A tryptophan on a β-strand, with small side chains on the strands beside it, marked the site where a nanobody was modelled against a bacterial YbjN domain-containing protein.

Target sequence: MNPALKAVRDYLESKGIKFEETAPNTIWFSLLVPTPETQGMPNRVVSCSIRIPQAIIQTLNFTVAVMAVELTDELFEHITSFFMRYQSTELKVGRIVVQPDGSILYHYCQFLGSGGNVDRFSVAAMITTAIIEISSIYKAKDDALRVLPKPTVSHFGLA

Starting nanobody: DVQLQESGGGSVQAGGSLTLSCTASGLRFGNYRMGWYRQAPGKERELIATITYEGDTRYKDSVQGRFIITRDNTGDNTKSTVTLQMNRLKPEDTAVYYCNTYNPLERKDTWGQGTRVTVSS

Structure prediction before any mutation:
Amino acid sequence: MNPALKAVRDYLESKGIKFEETAPNTIWFSLLVPTPETQGMPNRVVSCSIRIPQAIIQTLNFTVAVMAVELTDELFEHITSFFMRYQSTELKVGRIVVQPDGSILYHYCQFLGSGGNVDRFSVAAMITTAIIEISSIYKAKDDALRVLPKPTVSHFGLA
Amino acid sequence: DVQLQESGGGSVQAGGSLTLSCTASGLRFGNYRMGWYRQAPGKERELIATITYEGDTRYKDSVQGRFIITRDNTGDNTKSTVTLQMNRLKPEDTAVYYCNTYNPLERKDTWGQGTRVTVSS
Repeated sequence: MNPALKAVRDYLESKGIKFEETAPNTIWFSLLVPTPETQGMPNRVVSCSIRIPQAIIQTLNFTVAVMAVELTDELFEHITSFFMRYQSTELKVGRIVVQPDGSILYHYCQFLGSGGNVDRFSVAAMITTAIIEISSIYKAKDDALRVLPKPTVSHFGLA
Repeated sequence: DVQLQESGGGSVQAGGSLTLSCTASGLRFGNYRMGWYRQAPGKERELIATITYEGDTRYKDSVQGRFIITRDNTGDNTKSTVTLQMNRLKPEDTAVYYCNTYNPLERKDTWGQGTRVTVSS
């Protein structure tokens, strides 16, 4: 096992987080993310992967499925522009990826150290920071969607 | 691998109702988008309704207001049950209905076997 993936595995085990290693150099797991609101919203469970792609220069890639949006061209462009500006000032570590299929992902990538290592504190900081940043993305989503025109019957239906 | 079990299809007269059910198991620690597609004879498969893990729904215009999609998830994220309540059915709703799951991290769809719905006039 790659030493960085071992450090991730050890962290997840230490927190009692179940995980799967069903693909090469990949760990799948879920995180519980507090919802940002005044009342009544449940915590969200988000899907995560940590991968080391097969490449000459190895990186640790942490990706989280945060949410999905409608595929209308107007909404997609608005959401993309909003999060592009939002992340430039509000995210410290990760970035928001808005995919053409309407998926919104949180992504963090770093180079691996000598011998393909990452220390336990860096793994803990990565995951705890992601929880904070994803929580803020949910809060920002409400703001981004509040200013949109309501779709009409004549717009595209389902994705 | 994700396993899908569909039920609830059958025959009904126009104006009637049916409820389709789909249980997805073997989910890989995460929020899969789920939905229903249908394929009428000689036509392409079309998306009719989706629901996210959070409960956000989307509907094709032709079924909006008649069909209701709901979702119940297990607390450990390994199982989800999605239902499609189909009301005021019309003969043009006759099709094979397919349950779908979508994993955005892999960009991978998994399909059910399909359940037949027939609406007679």

All structures and binding changes were computed by a structure prediction model, and none was measured at the bench. Residues were numbered sequentially along each chain, not by an antibody scheme.

At the start, the binder's L105 in CDR3 lay against that tryptophan, W28, and its strand neighbours. CDR1 hydrogen-bonded to target V45 and S47, CDR2 reached target R44 and E70, and the binder's Y102 and R107 met target D101.

## Design 1: R28I

R28I in CDR1 improved the modelled interface. The arginine had formed a salt bridge with target E20 and rested on target W28, whereas the isoleucine held no steady contact. Target E20 instead gained a hydrogen bond from the backbone of binder D1 and packing from binder L27. The benefit may therefore have come from the surrounding residues settling differently. This became the working design.

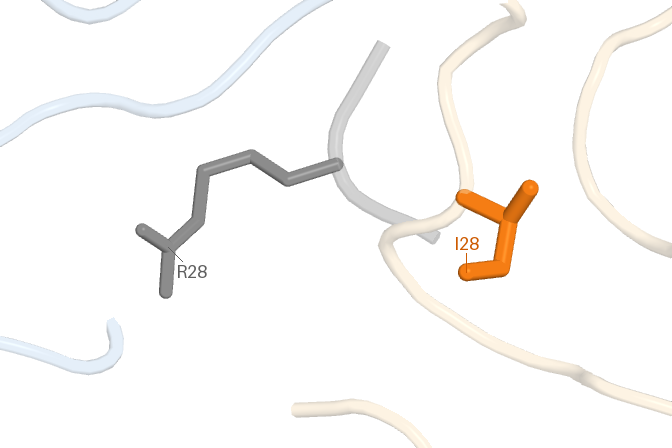
R28I, with the old binder laid onto the new pose, the old side chain gray and the new one orange; target residues, blue in the close-ups, were too distant to draw here. Dashes in these pictures mark polar contacts in a single prediction; the discussion ignores those that don't recur across predictions.

## Design 2: G30E

Predicted binding was far weaker with G30E. The CDR1 glycine had only grazed target V45 and S47, and the variant could not be placed on the target with confidence. A carboxylate may have been poorly accommodated beside this strand, but there were no reliable contacts to show why. The substitution was dropped.

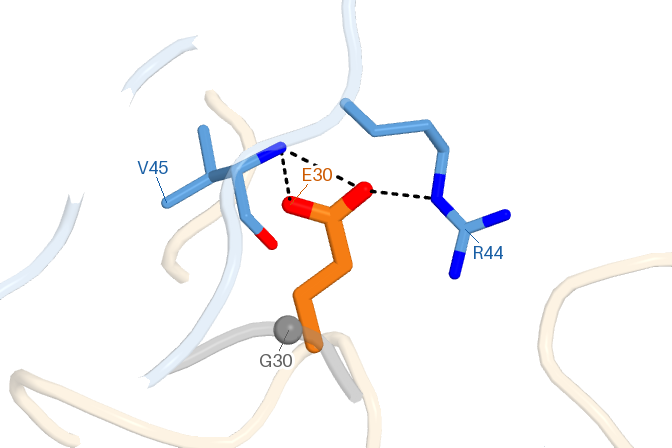
G30E, shown with target R44 and V45.

## Design 3: P104D

With P104D in CDR3, the modelled interface deteriorated sharply. The proline had packed against the target's L105, and the aspartate variant yielded no trustworthy complex. Exchanging a rigid, nonpolar ring for a charge plausibly cost both hydrophobic contact and loop shape. Proline stayed.

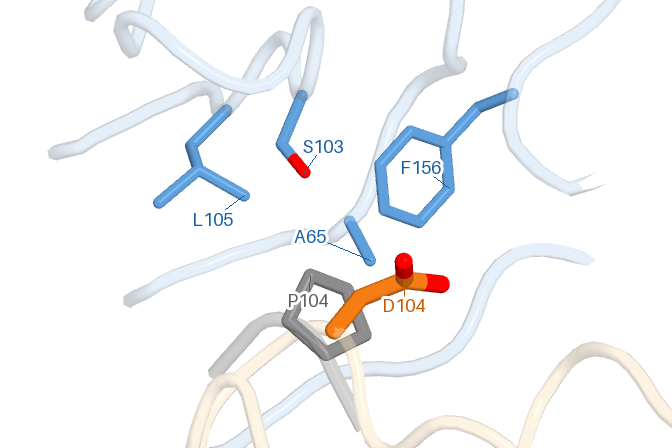
P104D among target A65, S103, L105 and F156.

## Design 4: N103Y

N103Y made the nanobody much less likely to bind, by the model. This CDR3 asparagine had made only glancing contact with target W28, yet with tyrosine the model found no convincing binding arrangement. So light a contact did not explain the loss, although the ring may have been too bulky for the loop's bound shape. The working design was unchanged.

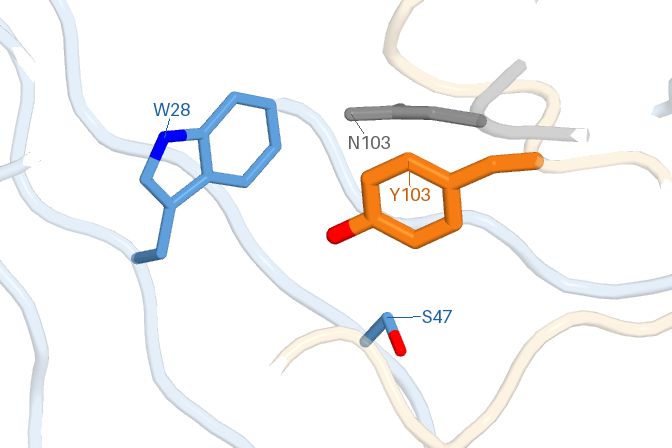
N103Y beside target W28 and S47.

## Design 5: L105I

L105I in the binder's CDR3 gave stronger predicted binding. Leucine had lain across target W28, S47, C48, T63, V64 and A65. Isoleucine kept all of these except S47, whose backbone gained a hydrogen bond from binder N31. Branching closer to the main chain may have let the side chain cover the same largely nonpolar patch while leaving room for CDR1. The substitution was carried forward with R28I.

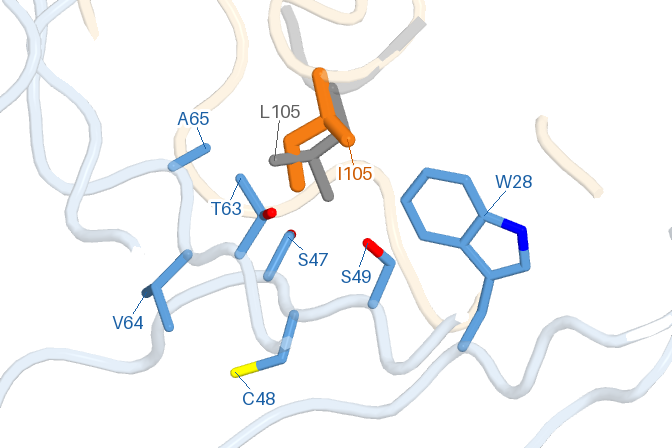
Binder L105I with target W28, S47, C48, S49, T63, V64 and A65.

## Design 6: N103S

The modelled interface deteriorated with N103S, which was not kept. Serine lost the asparagine's faint contact with target W28 and made no steady replacement. Since both a larger and a smaller residue had fared worse, asparagine's particular size and hydrogen-bonding pattern may have supported the conformation of CDR3.

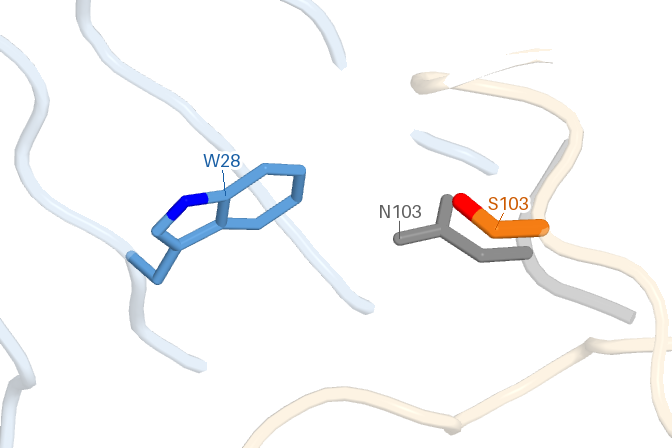
N103S next to target W28.

## Design 7: G30K

G30K left predicted binding about the same. Glycine had just brushed target S47, while lysine lay against target V45 to no clear benefit. The position could evidently take a long side chain, suggesting that the trouble with glutamate had been more than size. The working design kept glycine.

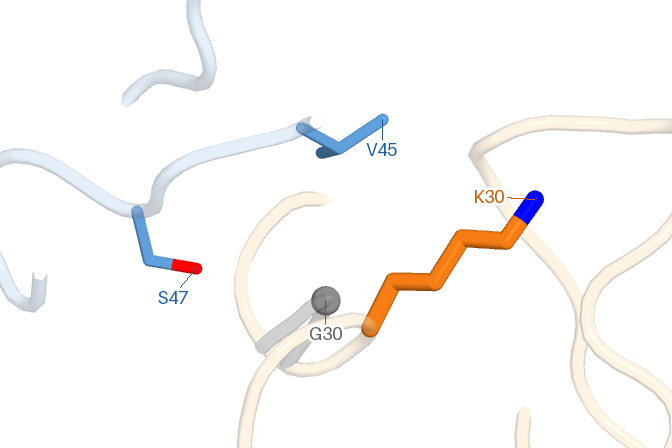
G30K with target V45 and S47.

## Design 8: T52Y

T52Y in CDR2 weakened predicted binding. Threonine had contacted target A68 and E70, and tyrosine retained only A68. New packing elsewhere, of binder Y32 on target A65 and binder E54 on target R44, did not compensate. The compact threonine probably fitted better beside the target loop carrying E70, and it was retained.

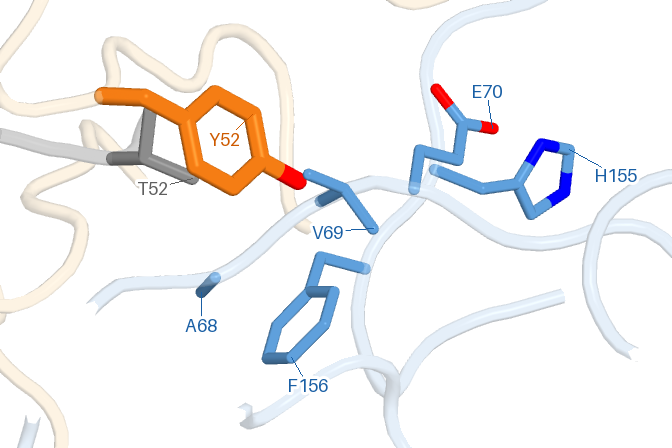
T52Y with target A68, V69, E70, H155 and F156.

## Design 9: Y102G

The model judged the Y102G variant less likely to bind. The CDR3 tyrosine had both packed against and hydrogen-bonded to target D101, and glycine did neither. Binder R33 gained a hydrogen bond to the backbone of target V69, but binder N31 lost its bond to the backbone of target S47. Binder L27 and P104 also came away from target F19 and A65, respectively. These scattered losses suggested that the tyrosine helped seat the whole binding surface, and it stayed.

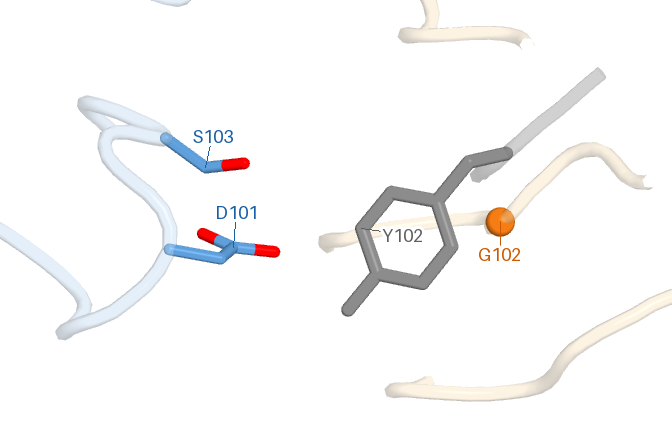
Y102G near target D101 and S103.

## Design 10: E54W

Under E54W in CDR2, the modelled interface deteriorated. The glutamate's salt bridge to target R44 gave way to tryptophan packing on the same arginine, and binder P104 lost contact with target S103. An aromatic ring can pair well with arginine, but here the opposite charge appeared to be worth more. Glutamate was kept.

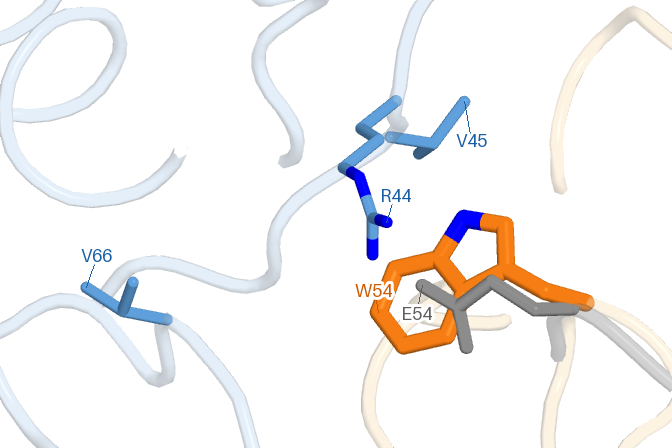
E54W, with the old binder laid onto the new pose, beside target R44, V45 and V66.

## Design 11: Y32F

Predicted binding became stronger with Y32F in CDR1. Tyrosine had rested on target S47, and phenylalanine held that contact while also reaching target A65. Removing the hydroxyl probably let the ring settle against the alanine's methyl group without burying a polar atom. The working design became R28I + Y32F + L105I.

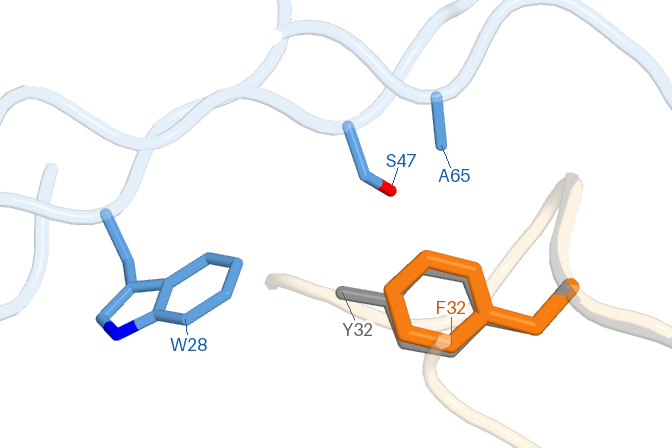
Y32F with target W28, S47 and A65.

## Design 12: F32I

F32I made binding less likely, by the model, and was set aside. Isoleucine still touched target A65 but exchanged target S47 for M67. The backbone of binder G30 gained a hydrogen bond to target S47, while binder N31 lost its bonds to that serine and binder L27 left target F19. Hydrophobicity alone seemed insufficient here, and a flat ring may have held CDR1 in better register with the strand.

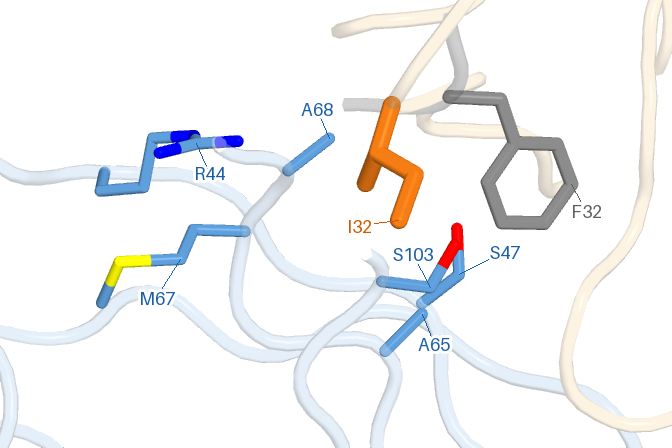
F32I among target R44, S47, A65, M67, A68 and S103.

## Design 13: F29Y

The modelled interface was essentially unchanged by F29Y in the binder's CDR1. Either ring only skimmed target S47, so the added hydroxyl apparently had little to gain or disturb. Phenylalanine remained in the working design.

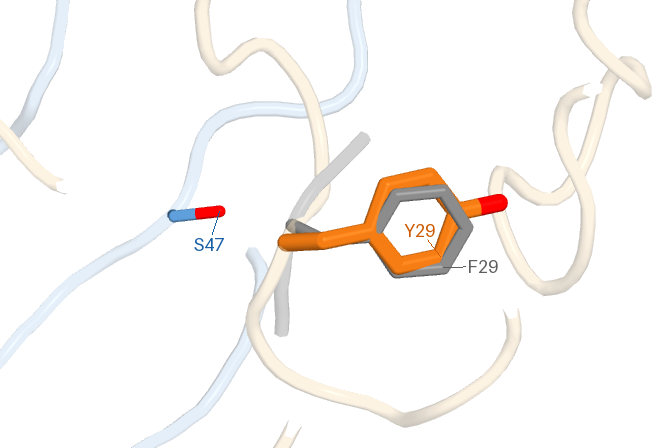
Binder F29Y beside target S47.

## Design 14: E106D

Predicted binding held about level with E106D in CDR3. The shorter acid leaned on target W28 as glutamate had. Binder N103 gained packing on that tryptophan while binder Y102 lost packing on target D101, shifts that may have offset each other. The substitution was not carried forward.

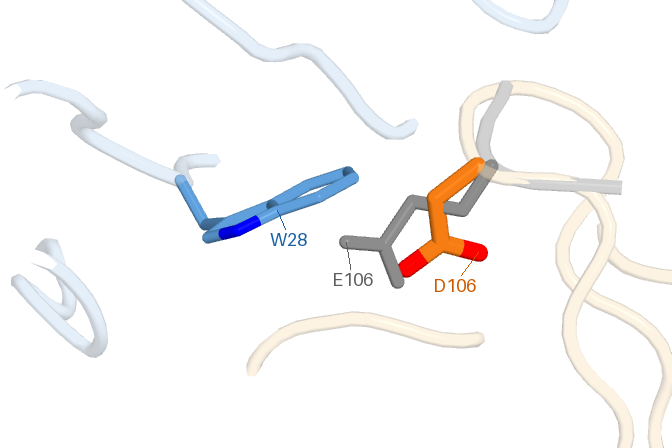
E106D next to target W28.

## Design 15: G30K

G30K, now made in the design containing F32, improved the modelled interface. Glycine had lightly touched target S47, and lysine made only marginal contact with target V45 and S47. Binder N31 gained packing on target V45, while the backbone of binder P104 lost a hydrogen bond to target Q99. The same substitution had been neutral before Y32F, so its effect may have depended on how CDR1 was seated, though the contacts gave no firm explanation. Lysine joined the working design.

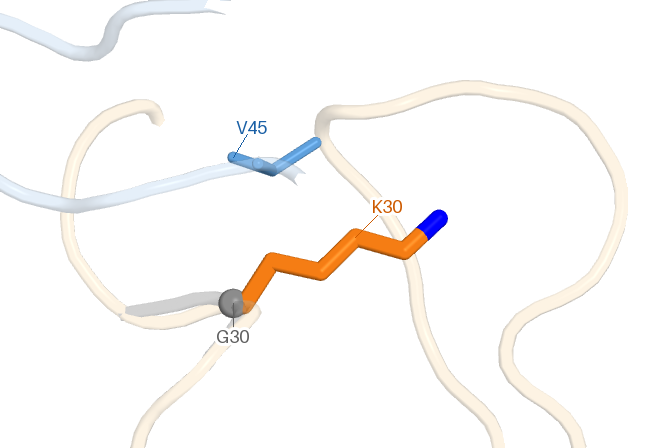
G30K with target V45.

## Design 16: I105L

Restoring the binder's original leucine with I105L weakened predicted binding. Both isomers contacted target W28, C48, T63, V64 and A65, so the contact partners did not account for the difference. The result agreed with design 5 and suggested a finer preference for isoleucine's shape. Isoleucine stayed.

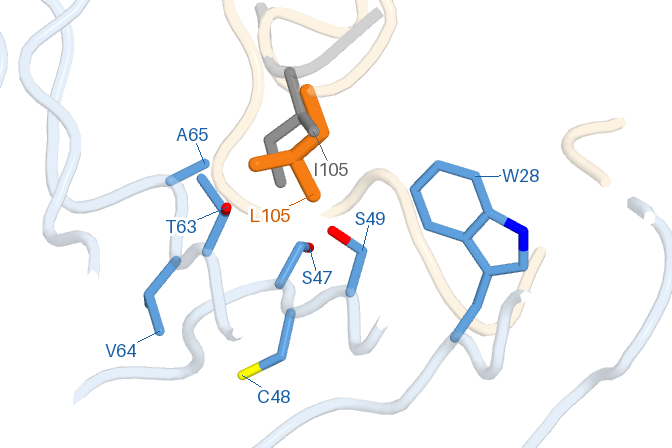
I105L with target W28, S47, C48, S49, T63, V64 and A65.

## The final design

The best was design 15, R28I + G30K + Y32F + L105I. Its complex was modelled with confidence, and its predicted binding was far stronger than that of the starting nanobody.

Final nanobody: DVQLQESGGGSVQAGGSLTLSCTASGLIFKNFRMGWYRQAPGKERELIATITYEGDTRYKDSVQGRFIITRDNTGDNTKSTVTLQMNRLKPEDTAVYYCNTYNPIERKDTWGQGTRVTVSS

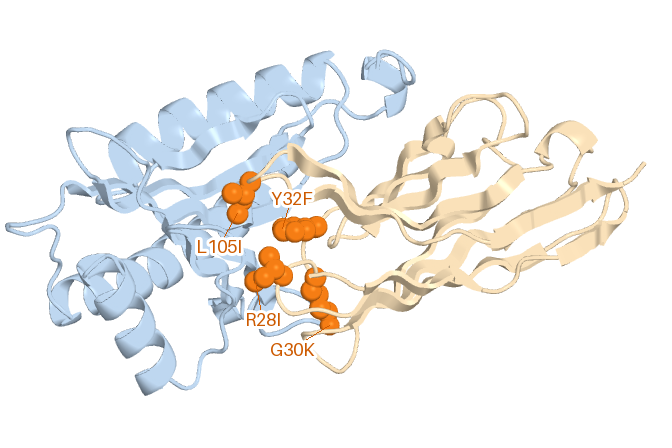
The whole final complex, with the target pale blue, the binder pale orange and the side chains that differ from the start as orange spheres.

## What the predictions favored

At the centre of the site, the predictions favored closely fitted nonpolar side chains on the target's strands. Binder position 105 did better with isoleucine than leucine on the patch formed by target W28, C48 and T63 to A65. Binder position 32 did better with phenylalanine than tyrosine or isoleucine, lying over target S47 and A65. Next to it, binder N31 tied CDR1 to the target backbone at V45, S47 and A65, although it was never itself varied.

Around this centre, the model preferred polar partners: the binder's tyrosine at 102 for target D101, glutamate at 54 for target R44, and a compact threonine at 52 for target A68 and E70. Isoleucine at binder position 28 outperformed a salt-bridging arginine and ended up against target W28 and F29. Lysine at binder position 30 helped only once F32 was present, and conservative changes at binder positions 29 and 106 made little difference.

The binder substitutions to avoid most, by the model, were an acid at 30, an acid in place of the proline at 104, and a bulky ring in place of the asparagine at 103. The predictions also disfavored shrinking 102 or 103 and putting large aromatics at 52 or 54.